Scientist: The target is a bacterial methylmalonyl-CoA epimerase: MFGRIDHIGVAVEDIDAAIELYRDGFGMELAHRETVESQGVEAVLLDVGDGHVELLAPLGPDTPVGKYLAKNGTGLHHVAYAVDDIDSALEKIAAAGIQLIDSEPRVGIRDSRVAFLHPRSTGGVLTEIVEPAGGH

The starting nanobody, numbered sequentially along its chain, is: DVQLVESGGGLVQAGGSLRLSCAASGFTVSTSGMYWGRQAPGKGREWVSDIDPETGKKYYASSVKGRFTISRDNAKNTLYLQMNNLKPEDTALYYCVKLEIYRIFVEQVWGQGTQVTVSS

In silico complex, binder last:
Amino acid sequence: MFGRIDHIGVAVEDIDAAIELYRDGFGMELAHRETVESQGVEAVLLDVGDGHVELLAPLGPDTPVGKYLAKNGTGLHHVAYAVDDIDSALEKIAAAGIQLIDSEPRVGIRDSRVAFLHPRSTGGVLTEIVEPAGGH
Amino acid sequence: DVQLVESGGGLVQAGGSLRLSCAASGFTVSTSGMYWGRQAPGKGREWVSDIDPETGKKYYASSVKGRFTISRDNAKNTLYLQMNNLKPEDTALYYCVKLEIYRIFVEQVWGQGTQVTVSS
Repeated sequence: MFGRIDHIGVAVEDIDAAIELYRDGFGMELAHRETVESQGVEAVLLDVGDGHVELLAPLGPDTPVGKYLAKNGTGLHHVAYAVDDIDSALEKIAAAGIQLIDSEPRVGIRDSRVAFLHPRSTGGVLTEIVEPAGGH
Repeated sequence: DVQLVESGGGLVQAGGSLRLSCAASGFTVSTSGMYWGRQAPGKGREWVSDIDPETGKKYYASSVKGRFTISRDNAKNTLYLQMNNLKPEDTALYYCVKLEIYRIFVEQVWGQGTQVTVSS
């Protein structure tokens, strides 16, 4: 079902400082940078082998990630698993009795297709299933 | 602003009962994904119970099934957890959580929690 860990999501306050740590300090290549203004967030993907670190930074304090940071501080936000065919994966997950937040995929960053699992099934770990766009 | 205020915790003897309340503001409990969680001292967070906002179906962790009952009062915008036959291992900080669904991610909004202590 899962081919790899596609990314871990890390909530950060300052995206440029975080890029300095991961790209310049750890030598990870910056693969993608996208601003989702409707949700007040900037997302950055940095390569780690065949997976990624996904940095999530708020565009302001009154945004979803800004509110997350105010309550929880910086740190690990979620884990994402890559699949070849998200529609098939969601059918198998549902058939196994694992609850979904999303019964249908949504559009993620870099034109991916994504769905989140209900925390009931994962011990409270926010877990994402992602079908990367072609060639990613 | 979304706010969650838990109450109803306290010290209780094993075999006793407590009813927890989660008063919500800034959103409607009857149409929102919500659950009860708990965290015992020195342990990770554990999901306890939720109710499907559309169907009203109730779910429980195996450790509490048959003893705990989740409910909601839509007029008071409040989620409840009735806890019966309490055991010392139920000692934890109990909190309610709202799932906020966004296009590219999901957020969990936590209350501050209410302490439940079960003495043997």

Colleague: All structures and effects on binding here are computed predictions, not laboratory measurements.

Scientist: What does changing the binder's Asp50 to Asn do?

Colleague: Asp50, in CDR2, rests against the target's His118 and forms a salt bridge with its Arg120. The predicted effect is negative, so Asp stays. No reliable bound arrangement emerges. Asn has nearly the same shape but is neutral, which suggests that the charge matters.

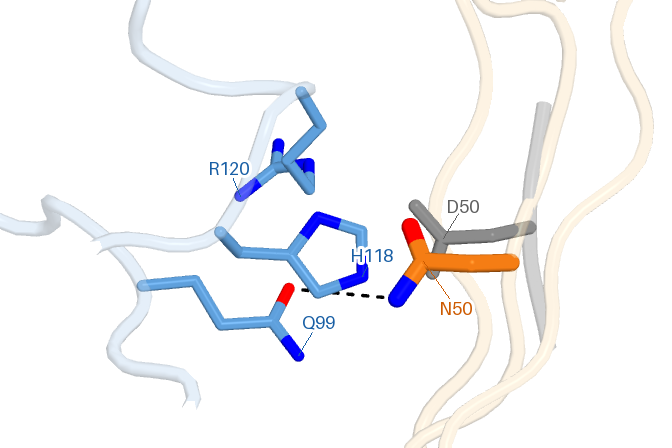
Binder Asp50 to Asn, with the old side chain gray, the new one orange, and target Gln99, His118 and Arg120 blue. Only one of the repeated predictions is pictured each time, with dashes for its possible hydrogen bonds; the description keeps to bonds found in a majority of the models.

Scientist: And Glu107 to Leu, in CDR3?

Colleague: Glu107 lies against the target's Tyr68 and His77, hydrogen bonding to the latter. Here the predicted effect is positive, and this becomes the working design. Leu keeps both neighbours and adds target Pro64 and Val65, while binder Val106 and Gln108 gain hydrogen bonds. This largely nonpolar helical patch probably suits a hydrocarbon better than a carboxylate.

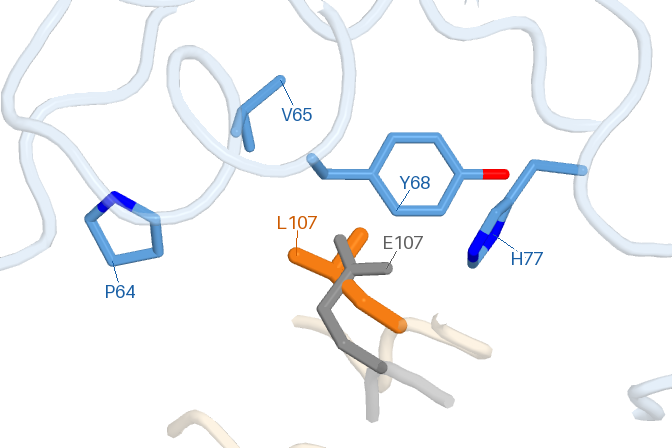
Glu107 to Leu beside target Pro64, Val65, Tyr68 and His77.

Scientist: What about Asp50 to Lys with Arg103 to Ser?

Colleague: Asp50 pairs with target Arg120, and Arg103, in CDR3, hydrogen bonds to the target strand at Arg106 and Val107. The predicted effect is strongly negative, and the mutant cannot be placed with confidence. Lys facing Arg120 could be repulsive, though Ser may contribute too.

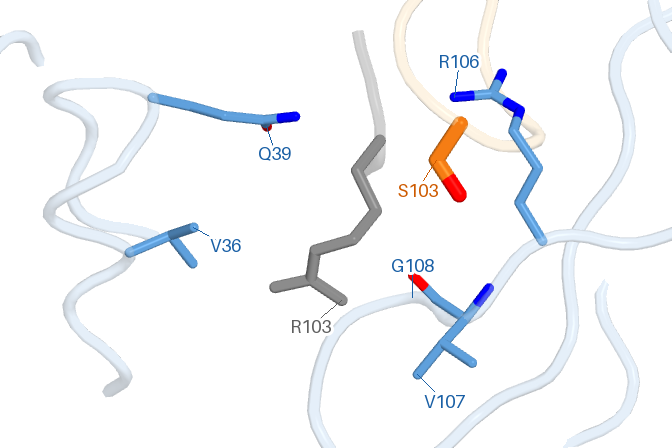
Arg103 to Ser, overlaid on the earlier pose, near target Arg106 and Val107.

Scientist: How does Ile104 to Leu fare?

Colleague: This CDR3 residue nestles among the target's Val36, Val41, Gly108 and Ile109, its backbone bonded to Gln39. The change comes out negative in the prediction. Leu retains only Val36 and Gly108, so the pocket may prefer a side chain that branches next to the backbone.

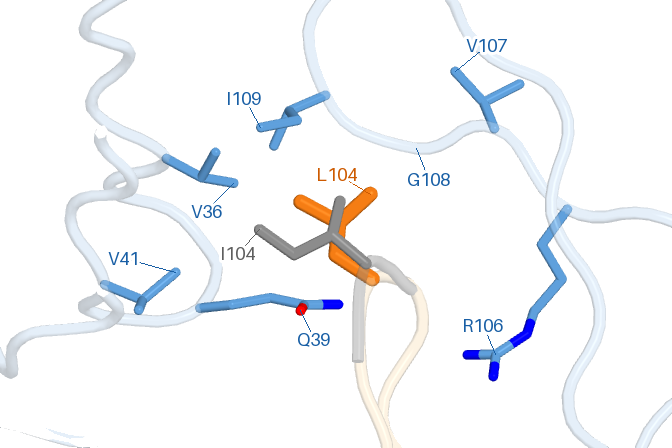
Ile104 to Leu among target Val36, Val41, Gly108 and Ile109.

Scientist: And Ile104 to Val, together with Arg103 to Glu?

Colleague: Ile104 fills that pocket while Arg103 holds the adjacent target strand. The pair has a positive predicted effect, and both are carried forward. Val touches target Val36 and Ile109 and keeps the Gln39 bond, while Glu's backbone bonds to target Gln39 and Arg106. Val preserves Ile's branching and Glu may ease repulsion near Arg106, but neither can be credited alone.

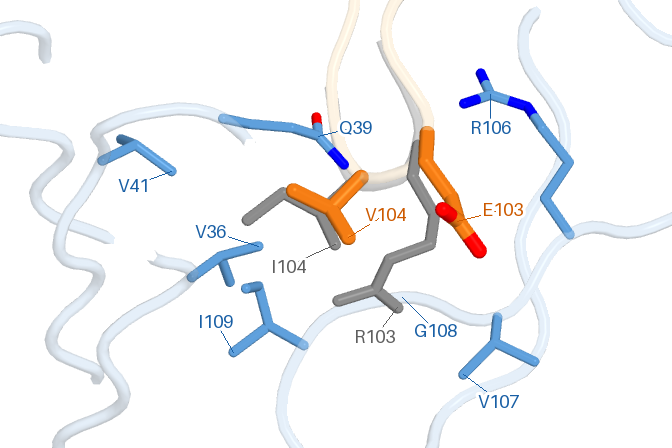
Ile104 to Val and Arg103 to Glu, with target Val36, Gln39, Arg106 and Ile109.

Scientist: What happens with Leu99 to Arg and Tyr102 to Phe?

Colleague: Both are in CDR3. Leu99 meets the target's His118 and Pro119, and Tyr102 touches its Pro64 and makes a backbone bond to its Arg106. A large negative effect is predicted, with no dependable pose. One possible cause is the new positive charge near target Arg120, although Phe's share is unknown.

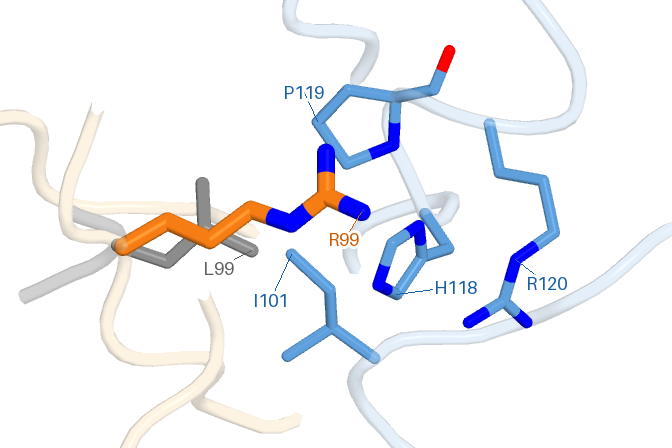
Leu99 to Arg, overlaid on the earlier pose, near target His118, Pro119 and Arg120.

Scientist: In CDR2, what about Asp50 to Tyr plus Tyr59 to Lys?

Colleague: Both engage target Arg120, Asp50 by charge and Tyr59 by packing. The predicted effect is strongly negative, and the binder's placement becomes uncertain. Removing the acid while adding a cation probably makes this surface inhospitable to arginine.

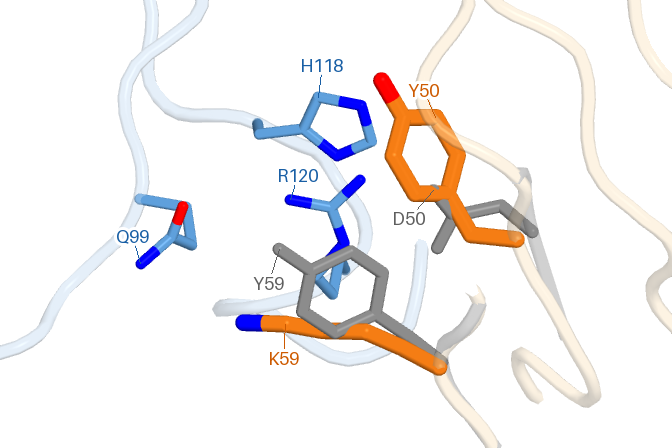
Asp50 to Tyr and Tyr59 to Lys, overlaid on the earlier pose, near target His118 and Arg120.

Scientist: And Tyr59 to Pro with Phe105 to Gly?

Colleague: Tyr59 flanks target Arg120, and Phe105, in CDR3, covers the target's Gln39, Val41, Pro64 and Val65. Together the changes have a large negative predicted effect. Pro still reaches Arg120, but Gly offers only a backbone bond to target Arg106. Lost aromatic packing is a plausible cause, as is backbone strain from Pro.

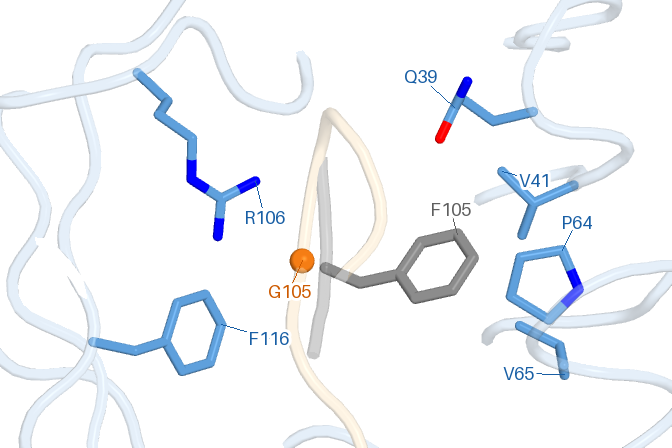
Phe105 to Gly with target Gln39, Val41, Pro64, Val65 and Arg106.

Scientist: What do Tyr102 to Thr and Val106 to Ile do?

Colleague: Tyr102 leans on target Pro64. Val106, in CDR3, contacts the target's Phe116 and Leu126 and makes a backbone bond to its His77. The effect is predicted to be strongly negative. Thr gains a hydrogen bond to target Gln39 and Ile reaches target Ile101, but the His77 bond and several contacts elsewhere disappear. Either change may shift the loop.

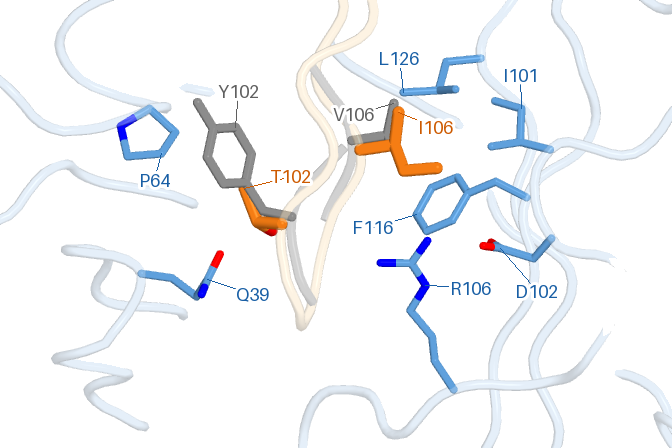
Val106 to Ile and Tyr102 to Thr near target Gln39, Pro64, Phe116 and Leu126.

Scientist: How about Phe105 to Gln and Leu107 to Met?

Colleague: Both old residues touch the target helix around Pro64, with Phe105 also reaching its Val41. This mutant's predicted effect is negative. Gln moves to target Leu56, His77 and Phe116, Met lies against target Val65, Tyr68 and His77, and binder Val104 loses its backbone bond. Flexible side chains, one of them polar, may fill this region less well.

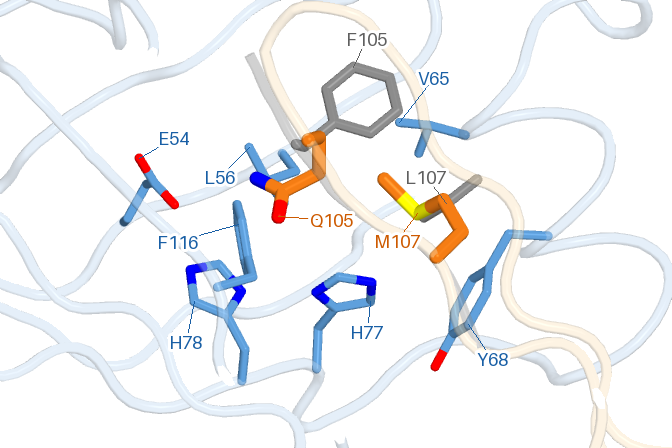
Phe105 to Gln and Leu107 to Met among target Leu56, Val65, Tyr68, His77 and Phe116.

Scientist: And Gly33 to Ala with Tyr102 to Gly?

Colleague: Gly33, in CDR1, has no lasting contact with the target, while Tyr102 sits against its Pro64. The predicted effect is positive, so both changes join the working design. Ala makes no steady contact either. Gly102 gives up Pro64 but keeps the backbone bond to target Arg106, and framework residues Val2 and Arg45 gain hydrogen bonds to target Lys67 and Asn72. Glycine may let the binder settle differently.

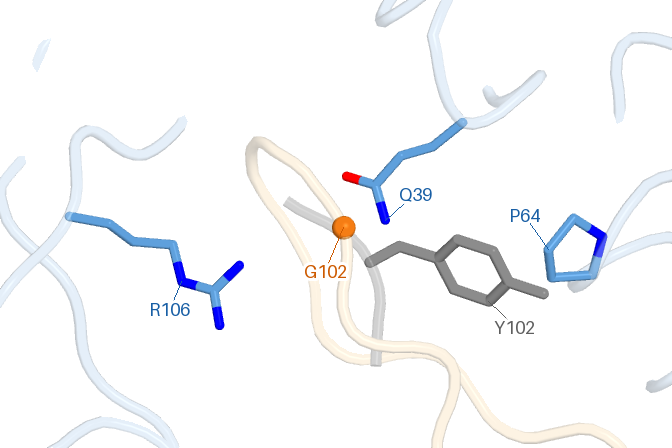
Tyr102 to Gly beside target Gln39, Pro64 and Arg106.

Scientist: What does Gly102 to Tyr do, leaving Ala33 in place?

Colleague: Gly102 has just that backbone bond to target Arg106. The reversal has a strongly negative predicted effect. Tyr regains target Pro64, but those two framework bonds vanish. This isolates Gly102 as important, perhaps because a ring there obstructs the binder's overall seating.

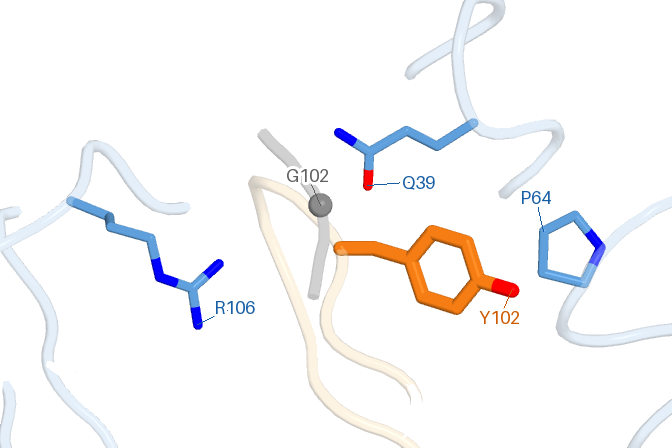
Gly102 to Tyr beside target Gln39, Pro64 and Arg106.

Scientist: What about Glu103 to Tyr?

Colleague: In the working design, Glu103 hydrogen bonds to the target's Ser38 and, through its backbone, to Gln39. The prediction shows a large negative effect and no trustworthy complex. A bulky ring may be unable to replace the carboxylate beside that helix.

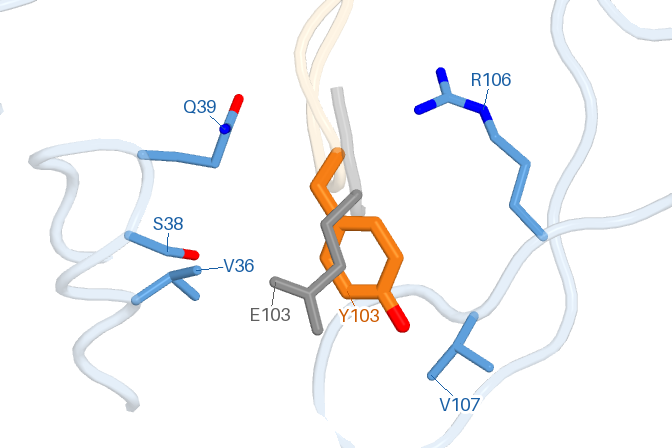
Glu103 to Tyr near target Ser38, Gln39 and Arg106.

Scientist: And Glu103 to Thr with Leu107 to Glu?

Colleague: Glu103 bonds to target Ser38 and Gln39, and Leu107 touches target Pro64, Val65 and His77. The predicted effect is strongly negative, leaving the pose unresolved. Restoring Glu107 undoes an earlier gain and probably hurts, while Thr's part cannot be separated.

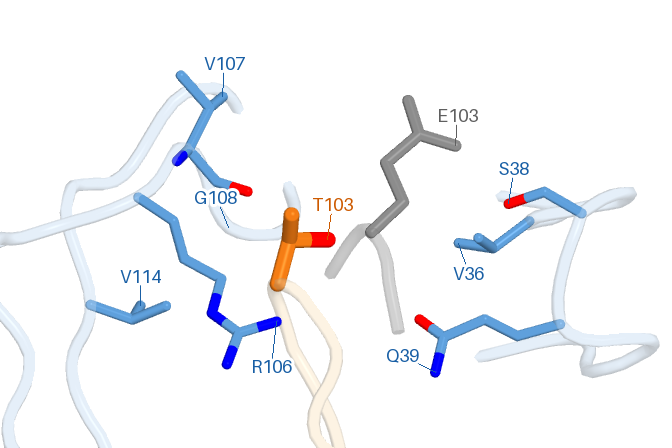
Glu103 to Thr, overlaid on the earlier pose, near target Ser38, Gln39 and Arg106.

Scientist: Suppose Glu103 to Tyr comes with Val109 to Phe?

Colleague: Glu103 faces target Ser38, and Val109, in CDR3, rests on target Pro64 and Lys67. A strongly negative effect is predicted, without a convincing bound arrangement. Tyr103 does that by itself, so all this shows about Phe is that it brings no rescue.

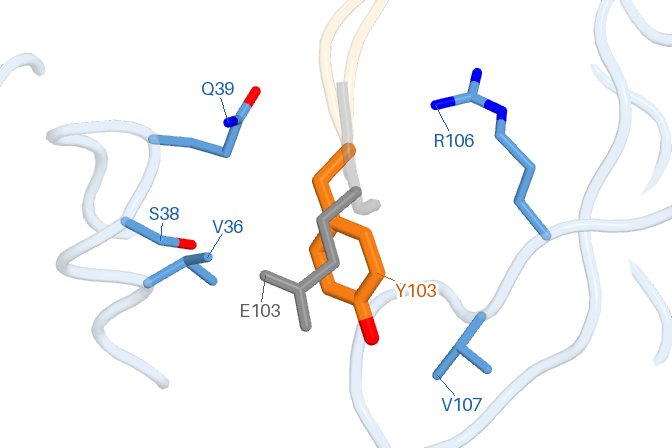
Glu103 to Tyr with target Val36, Ser38 and Gln39.

Scientist: How does Gly102 to Gln fare?

Colleague: Gly102 contributes its backbone bond to target Arg106. The predicted effect is large and negative. Gln keeps the bond and adds contacts with target Gln39 and Pro64, yet the framework bonds to target Lys67 and Asn72 are lost, as with Tyr. Local packing here seems to cost a better fit elsewhere.

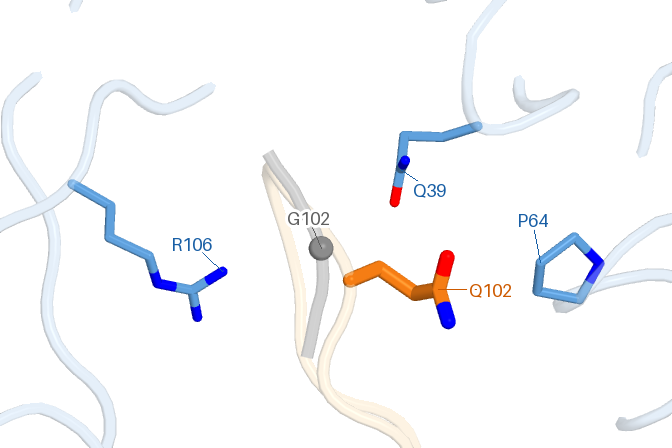
Gly102 to Gln beside target Gln39, Pro64 and Arg106.

Scientist: Which design is best overall?

Colleague: The one carrying Gly33 to Ala, Tyr102 to Gly, Arg103 to Glu, Ile104 to Val and Glu107 to Leu. Against the start, their combined predicted effect is strongly positive. Its sequence is: DVQLVESGGGLVQAGGSLRLSCAASGFTVSTSAMYWGRQAPGKGREWVSDIDPETGKKYYASSVKGRFTISRDNAKNTLYLQMNNLKPEDTALYYCVKLEIGEVFVLQVWGQGTQVTVSS

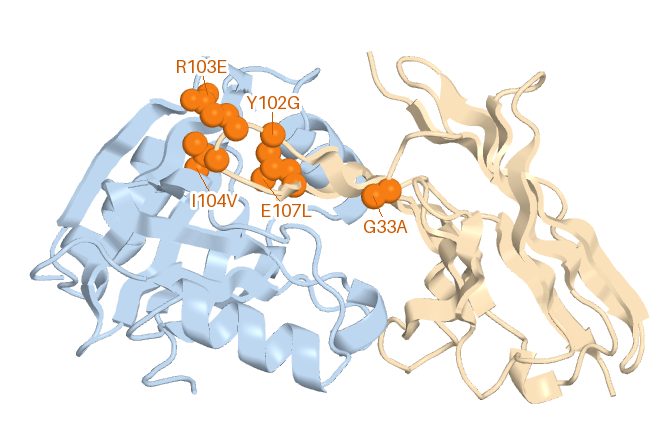
The final complex, with the target pale blue, the binder pale orange and side chains that differ from the start as orange spheres.

Scientist: So what does this target want from a binder?

Colleague: The predictions favor a nonpolar CDR3 stretch. That means Val104, branched near the backbone, against target Val36; aromatic Phe105 among target Val41, Leu56 and Ile109; compact Val106 on target Phe116 and Leu126; and Leu107 on target Pro64 and Val65. Just before that stretch, they favor glycine at 102 and Glu103 bonding to target Ser38. At a second anchor, target Arg120 is best met by the binder's acidic Asp50, flanked by Trp47 and Tyr59.

They disfavor removing the charge at binder position 50, or placing Tyr or Gln at 102, Tyr at 103, Leu at 104 or Glu at 107. Positive charges near target Arg120 and the loss of the binder's Phe105 ring also look unfavorable, though that evidence comes only from paired changes.